# Substitutions in an antibody Fv against Caur_2542

The target is the UPF0173 metal-dependent hydrolase Caur_2542 from Chloroflexus aurantiacus.

Target sequence: MATLGRNVTITLIGHGTFHLTTPEGRNILIDAWVDGNPVCPEPWKARVRENLAAIFVTHGHFDHIADLVDLARETGATVVCQYDMVPYLEGEGIPAAQLVGFNKGGTVTVADVRATMTTAHHSSTIYENGQIINLGTAAGYVLRFSNGFTVYHTGDTCVTMDMQIIGELYRPDLVILPIGDHFTMDPRQAAYALKLIGAKYAIPEHYGTFPILTGTPEALIEHCREFGVTTEVIALKPGESVS

Starting Fv, numbered sequentially along each chain: VH: EVQLVQSGAEVKKPGESLRISCKGSGYSFTDYYMHWVRQAPGQGLEWMGGINPSGGSTGYNQKFQGRVTISADKSISTAYLQWSSLKASDTAMYYCARLGYDFRGPFYFDYWGQGTLVTVSS VL: AIQLTQSPSSLSASVGDRVTITCSATQKVSWMHWYLQKPGQSPQLLIYLGSNRASGVPDRFSGSGSGTDFTLKISRVEAEDVGVYYCMQAWRYPYTFGQGTKVEIK

Here is the predicted structure of the unmutated complex.
């Protein structure tokens, strides 16, 4: 297991949900599928709620927000999301004071994290009472911690040339990206995404949770060799951390 | 066209072992979880556990943890439920059920096997 | 574990009657599913994800509700609707079923 050595702890909760402890000891989540997540370890269901400062939301699909409203209300955490999700989430019972909405290219500071919202090429909807509710466009995040460590979470997406621009502007140390195929990049596309981004580390996500998501970290590593990509792949199991 | 076909009825004595099967056809077997549901005589439905047949990972209802083993052989599209030592209280109908999901959300049992009656008596 | 309590436990209806079955959860669930087990048969999916009818299920069946309280309605009962109706949640392990509602057609 690689060692980051930068006072940031990254834990895969399951599927696309990640828990991070910042250099200043603040706890954040990226996305919120916990209680019903079939791969989330039971101890982490309680653990994600402890001293939670913020939840960053990539998009509105059920496998990313199913527990968002409950977690936000229970913990008081600040919910950081695409601007057009704010009215929906407020209507679902998240207090306005907890909501920080912004949009692609903007930067906000929440806890000790500077977060820049990036593009992601994916749908963002929720299915509720027979209606499809548009929750804006999907997003990724560049998270810059107080010690300069930088994480790029791509969100759910295909590979896109925007990733090269993001890599050049922000020089992320670590990338979190999907490899599951079917709804997102497959491992070969993800390896090419890593080529465009140029980060030192990558954590694959969004694979295996549904059996149809057939991508694997092993396939990602093989295609990294194919493209001459030197990014180190850190394949976490649910509940595993790297720090 | 999706079909789940289970093995036939079993009559056993306490202490005996047993493995029952569920063969899926009409779909890609490894694309869906397979679960087992129990129904004791005259009683309701009770979830036992399930398996991801692609990688073999399992999840169990705590009530049945350590009492049964769920497994799969993806080469023949078959899931199994197995006891190492049956008890009279294991007398029940056992269903396999495919765990469905789609763009609206997960998880619901969309297709069921015909059931396997297991009778355990002295 | 999330317990699901159905009401009523049994009922007898005439063809053409409106039937309402409720399911109450001990904790919030995002979606409720409904199954029908006809006499001597396996359970069959009727309603999934709260309000969606499974393939081949007639439009006289409808599901509604949210949070902890969910309802299955049959607008005009037919003789073929006899059996035991179960609500079910797969929001959180362990997956649980309601105790069942037996519907008889007189």

All structures and outcomes described here are computed predictions, and none has been measured.

## Variant 1: heavy-chain Tyr101Trp + Arg104Trp

This pair is predicted to impair binding. In the parent, the best design so far, both residues lie in CDR-H3: Tyr101 rests on target Pro211, while Arg104 packs and hydrogen-bonds with target Tyr127. The variant cannot be placed reliably, so its contacts are unknown. Two rigid indoles may fit this loop poorly, and neither is kept.

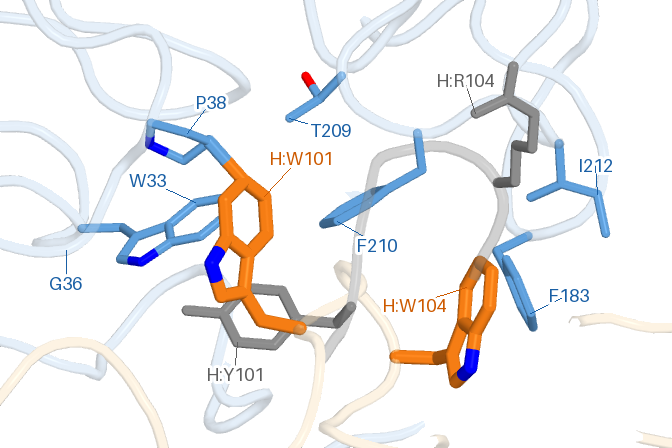
Heavy-chain Tyr101Trp + Arg104Trp, with the parent overlaid on the new pose: old side chains are gray, new ones orange, and target residues, including Trp33, Phe210 and Ile212, blue. The close-ups each come from a single predicted structure, whose polar contacts are dashed; the text goes by what most predictions agree on, which may be fewer bonds.

## Variant 2: heavy-chain Ser54Arg + Arg98Lys

Computed binding goes up, and this variant becomes the parent. Ser54 in CDR-H2 has no stable contact, whereas the longer arginine reaches target Thr214 and hydrogen-bonds to the backbone of target Pro211. Heavy-chain position 98 has no lasting contact either way, and heavy-chain Phe103 loses its packing against target Tyr127. The added reach at 54 plausibly helps, though it is not tested alone.

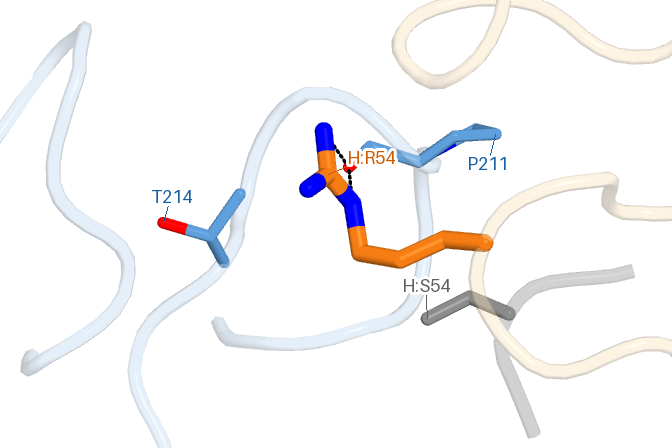
Heavy-chain Ser54Arg beside target Pro211 and Thr214.

## Variant 3: heavy-chain Arg54Trp + Arg104Ile + Gly105Ile + light-chain Ser51Gln

The variant scores far below the parent and is dropped. It replaces the heavy-chain arginines that meet target Pro211, Thr214 and Tyr127. In the parent, heavy-chain Gly105 only grazes target Phe62, as light-chain Ser51 does target Gly130. Branched isoleucine may deny CDR-H3 a backbone shape that glycine allows, but without a dependable pose the cause stays open.

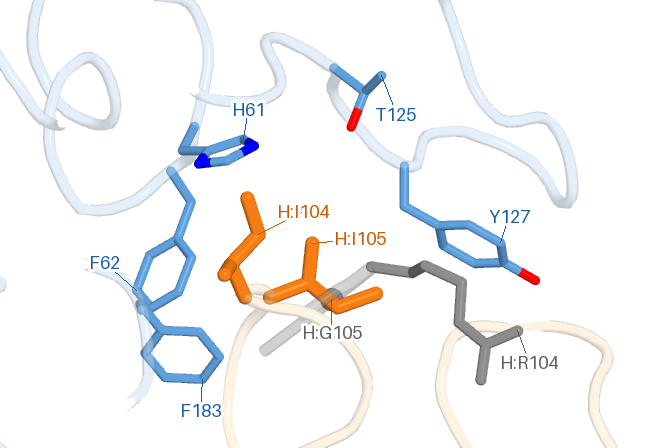
Heavy-chain Arg104Ile + Gly105Ile, parent overlaid, with target His61, Phe62 and Tyr127.

## Variant 4: heavy-chain Asp31Trp + Phe103Met + light-chain Lys28Tyr

Predicted affinity decreases sharply, so the parent stays. Of the three original residues, only Asp31 in CDR-H1 holds a steady contact, against target Ile212. Tryptophan might seem a good partner for isoleucine, but its bulk may not fit. The modelled complex is too uncertain to blame any one substitution.

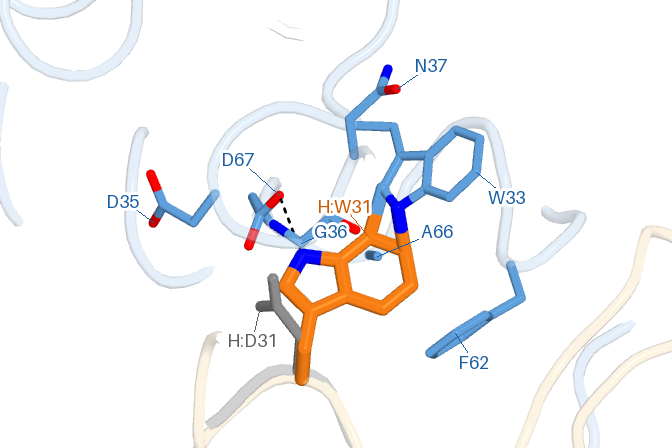
Heavy-chain Asp31Trp, parent overlaid, with target Trp33, Asp35, Phe62 and Ala66.

## Variant 5: heavy-chain Arg54Ser + Lys98Arg + Leu99Phe + light-chain Ser30Lys + Ser55Thr

This variant is expected to be a much stronger binder, and all five substitutions carry forward. The first two restore starting residues, leaving heavy-chain Ser54 only brushing target Pro211 and Thr214. In CDR-L1, Lys30 reaches target Ala66, where serine has no stable contact. Heavy-chain positions 98 and 99 and light-chain position 55 remain without steady partners.

Elsewhere, heavy-chain Phe103 and Phe107 gain packing against target Tyr127 and Pro38 respectively, and light-chain Trp91 against target Asp67. Lysine's length and charge may suit this acidic neighborhood, but the credit belongs to the set.

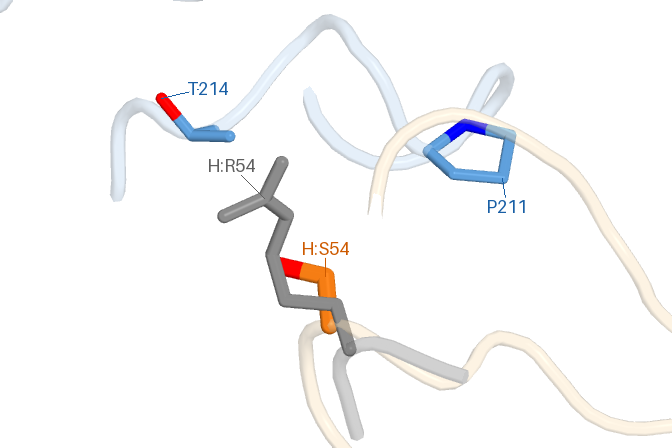
Heavy-chain Arg54Ser beside target Pro211 and Thr214.

## Variant 6: heavy-chain Gly105Met + Phe107Trp

Computed binding goes down steeply, and the pair is discarded. In the parent's CDR-H3, Phe107 nestles among target Trp33, Pro38 and Phe210, while Gly105 skims target Phe62. No reliable pose emerges for the larger side chains, which may overfill this hydrophobic patch. Both replacements of Gly105 so far accompany large losses, suggesting a need for smallness or flexibility.

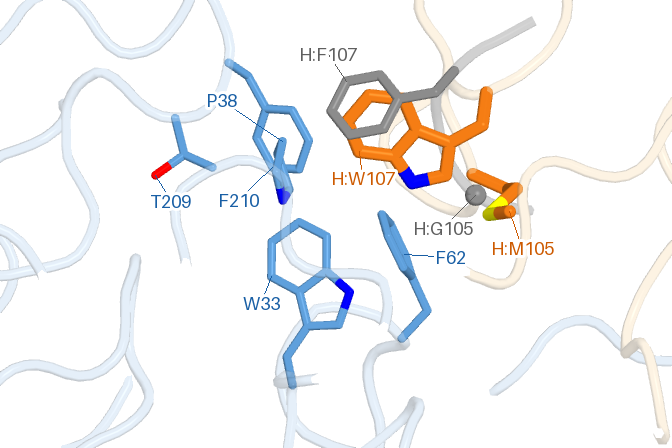
Heavy-chain Gly105Met + Phe107Trp with target Trp33, Pro38, Phe62 and Phe210.

## Variant 7: heavy-chain Gly50Tyr + Phe99Leu

The pair is predicted to impair binding greatly and is not kept. Unlike glycine, Tyr50 in CDR-H2 packs against target Pro38 and hydrogen-bonds to its backbone; position 99 still has no partner. However, the pose shifts. Heavy-chain Tyr33 trades its hydrogen bond and packing at target Thr209 for contact with Pro38, and heavy-chain Asp31 moves from target Ile212 to Pro211. The new ring may win its contact by displacing a better arrangement.

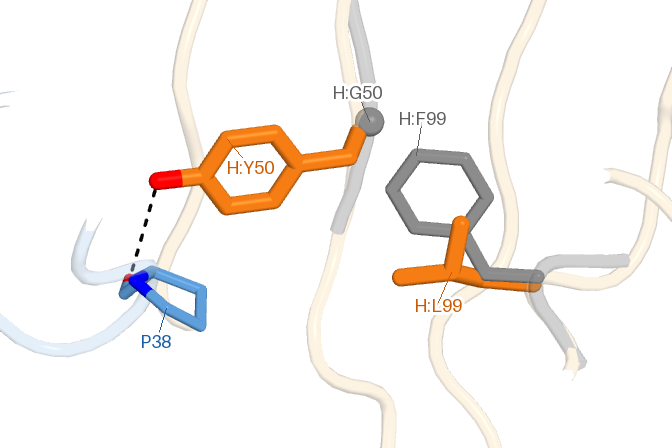
Heavy-chain Gly50Tyr + Phe99Leu, parent overlaid, with target Pro38.

## Variant 8: heavy-chain Ser57Glu + Gly59Lys

Predicted affinity increases, making this the new parent. Neither original CDR-H2 residue has a stable contact. Afterward Glu57 still has none, Lys59 just brushes target Pro38, and light-chain Trp31 loses its packing against target Phe62. These contacts do not explain the gain.

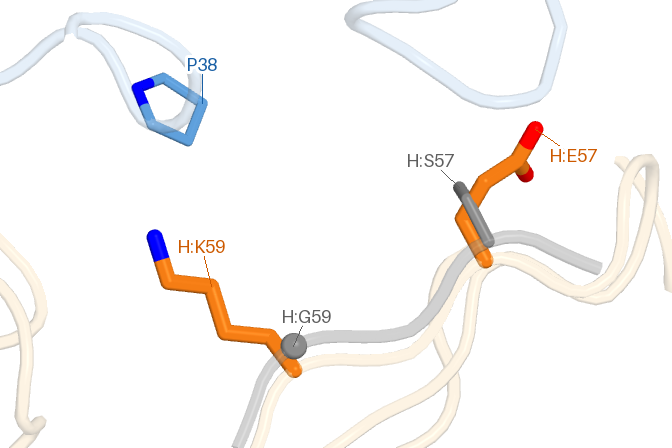
Heavy-chain Ser57Glu + Gly59Lys with target Pro38.

## Variant 9: heavy-chain Gln62Glu + Gln65Lys + Phe99Leu

The variant scores about level with the parent, which stays. Framework positions 62 and 65 and CDR-H3 position 99 make no steady contact before or after. Two salt bridges disappear, light-chain Lys28 to target Asp70 and light-chain Arg92 to target Asp35. They may be worth little, as is common when charges can interact with water instead.

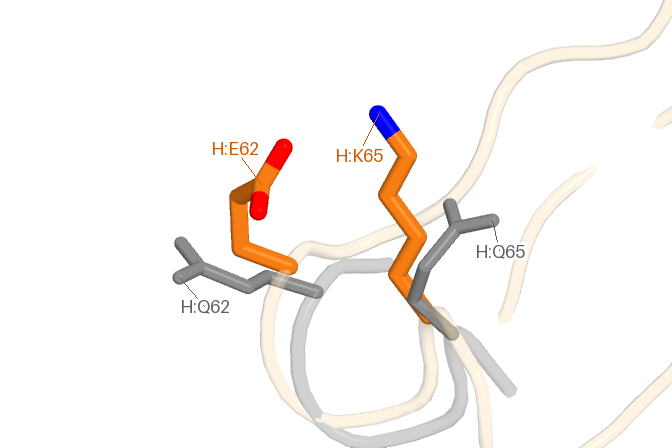
Heavy-chain Gln62Glu + Gln65Lys, with no target residue near enough to draw.

## Variant 10: heavy-chain Thr30Val + Ser54Tyr + Phe103Val

Computed binding is essentially unchanged, so the set is left behind. Tyr54 turns serine's glancing contact with target Thr214 into packing. Val103 still meets target Tyr127, suggesting that a ring is not essential there. In CDR-H1, Val30 keeps threonine's faint contact with target Pro211 but not Ile212. Gains elsewhere, such as a hydrogen bond from heavy-chain Lys59 to the target Pro38 backbone, may offset losses such as light-chain Lys30 leaving target Ala66.

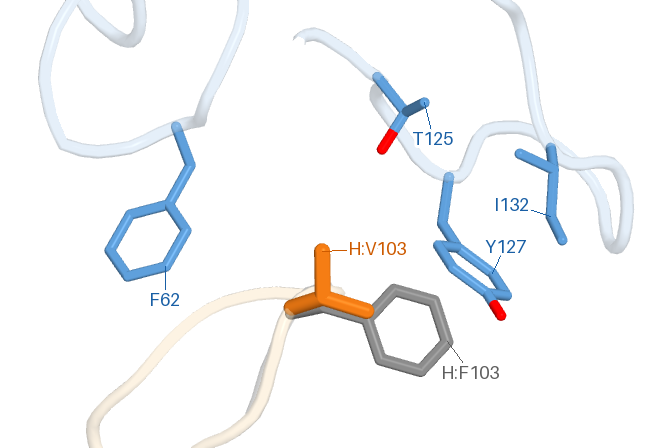
Heavy-chain Phe103Val with target Phe62, Thr125, Tyr127 and Ile132.

## Variant 11: heavy-chain Lys59Asn + Phe99Leu

Predicted affinity holds steady, and the parent is retained. Asparagine grazes target Pro38 much as lysine does, so a positive charge at 59 appears dispensable. Position 99 again makes no lasting contact. Heavy-chain Phe103 picks up target Ile132, while the light chain loses a hydrogen bond to target Ala66 and the salt bridge to target Asp35.

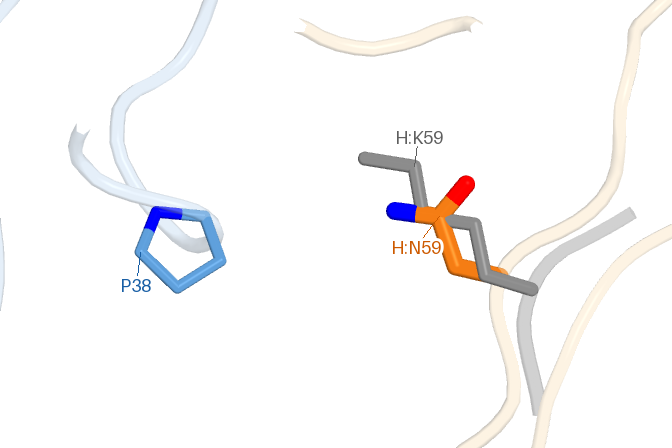
Heavy-chain Lys59Asn beside target Pro38.

## Variant 12: heavy-chain Phe99Leu + light-chain Trp31Tyr + Tyr95Trp

This combination scores about the same as the parent and is not adopted. Light-chain Tyr31 packs against target Tyr127 and hydrogen-bonds to its backbone, contacts that tryptophan lacks. Light-chain Trp95 loses tyrosine's slight touch on target Pro38. The pose shifts: heavy-chain Tyr101 moves from target Phe210 to His182, and heavy-chain Phe103 and Pro106 leave target Tyr127 and Phe62. The exchange appears roughly even.

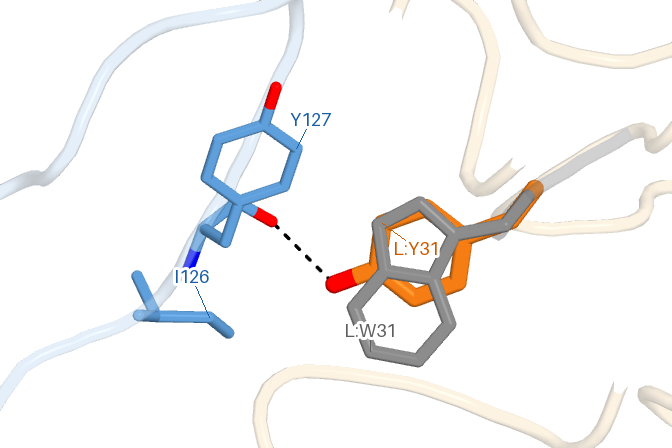
Light-chain Trp31Tyr, parent overlaid, with target Ile126 and Tyr127.

## Variant 13: heavy-chain Gly50Glu + Gln65Lys + Phe99Leu

The variant is expected to bind about as well as the parent, which remains in place. None of these positions has a steady target contact before or after, and the salt bridges lost in variant 9 vanish again. Position 50 evidently tolerates flexible glutamate. Since Phe99Leu also appears in several neutral variants, the tyrosine ring is the likelier cause of the loss in variant 7.

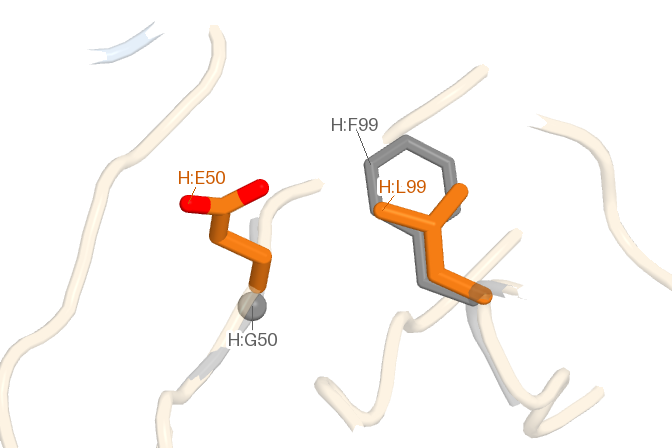
Heavy-chain Gly50Glu + Phe99Leu, with no target residue within drawing range.

## Variant 14: heavy-chain Ser54Tyr + Gly55Ser + Phe99Leu

Together these are predicted to improve binding, and they carry forward. Tyr54 lies against target Thr214, which serine hardly reaches. Positions 55 and 99 gain no stable contact, and light-chain Arg92 loses its salt bridge to target Asp35. The ring's broader surface may help, but Ser54Tyr also occurs in neutral variant 10, so any benefit seems to depend on the accompanying substitutions.

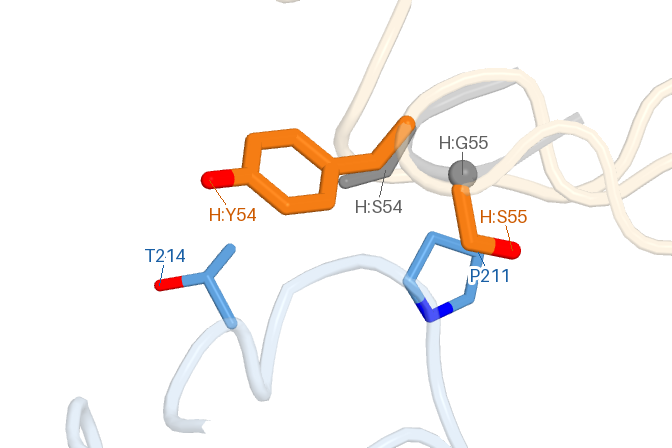
Heavy-chain Ser54Tyr + Gly55Ser beside target Pro211 and Thr214.

## Variant 15: heavy-chain Ser28Thr + Glu57Asp

Computed binding barely moves, and neither substitution is kept. One adds a methyl group in CDR-H1, and the other shortens an acidic side chain in CDR-H2. Both are conservative changes at positions without steady target contacts, which fits the outcome.

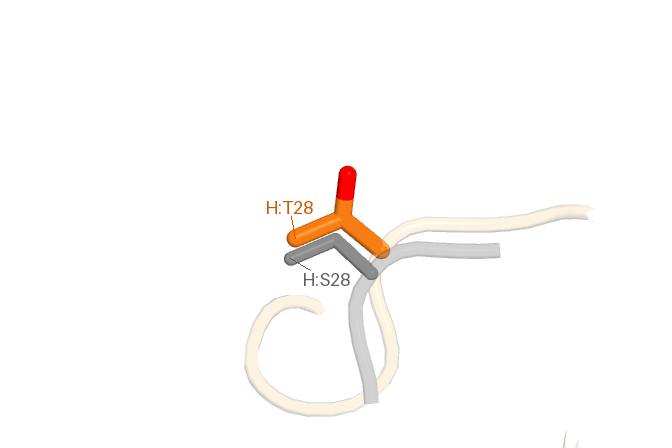
Heavy-chain Ser28Thr, with no target residue close enough to show.

## Variant 16: heavy-chain Tyr54Lys + Ser55Asp + Gly56Ser

This variant is expected to be a weaker binder, so the parent stands. Lys54 packs against target Thr214 as tyrosine does, and positions 55 and 56 stay without stable contacts. Heavy-chain Tyr33 loses its packing against target Thr209, although new packing appears elsewhere at target Trp33, Asp35 and Tyr127. Changing three consecutive residues, one a glycine, may reshape CDR-H2 unfavorably.

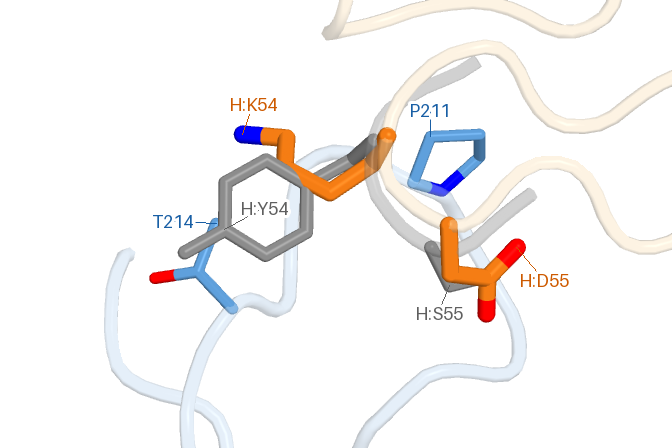
Heavy-chain Tyr54Lys + Ser55Asp beside target Pro211 and Thr214.

## The resulting design

Variant 14 is the best overall and scores far above the start. It carries heavy-chain Ser54Tyr + Gly55Ser + Ser57Glu + Gly59Lys and light-chain Ser30Lys + Ser55Thr, and its interface is modelled with confidence.

Final sequence: VH: EVQLVQSGAEVKKPGESLRISCKGSGYSFTDYYMHWVRQAPGQGLEWMGGINPYSGETKYNQKFQGRVTISADKSISTAYLQWSSLKASDTAMYYCARLGYDFRGPFYFDYWGQGTLVTVSS VL: AIQLTQSPSSLSASVGDRVTITCSATQKVKWMHWYLQKPGQSPQLLIYLGSNRATGVPDRFSGSGSGTDFTLKISRVEAEDVGVYYCMQAWRYPYTFGQGTKVEIK

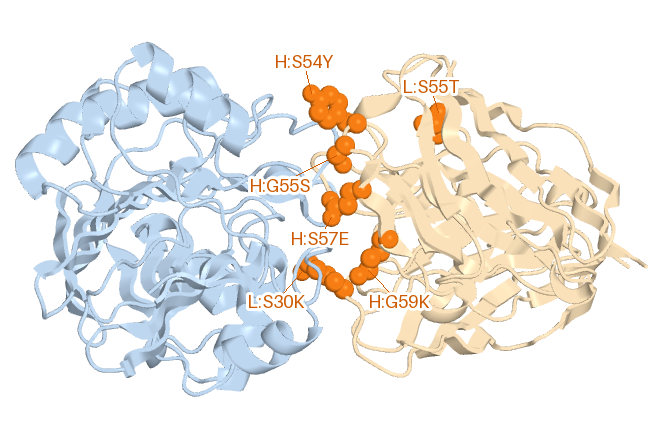
The final complex, with the target pale blue, the binder pale orange and side chains differing from the start as orange spheres.

## What this target wants from a binder

The predictions favor a largely hydrophobic CDR-H3: Tyr101 on target Phe210, Phe107 on target Pro38 and Phe210, and Pro106 on target Phe62. Heavy-chain Phe103 and Arg104 cover target Tyr127, with valine apparently tolerated at 103.

Along the target loop from Thr209 to Thr214, they favor packing by heavy-chain Asp31, Tyr33, Asn52 and Tyr54, with Tyr33 also hydrogen-bonding to the target Thr209 backbone. In the light chain, aromatic Trp91 spans target Asp35, Gly36, Ala66 and Asp67, Tyr93 meets target Pro38, long Lys30 reaches target Ala66, and Arg92 pairs with target Glu42.

The predictions disfavor a ring at heavy-chain position 50, and combinations that enlarge heavy-chain Gly105 or put tryptophan at heavy-chain contact positions. Because every variant combines substitutions, these preferences are inferences. Overall, the predictions favor adding contacts around the edge while preserving the CDR-H3 residues that meet the target.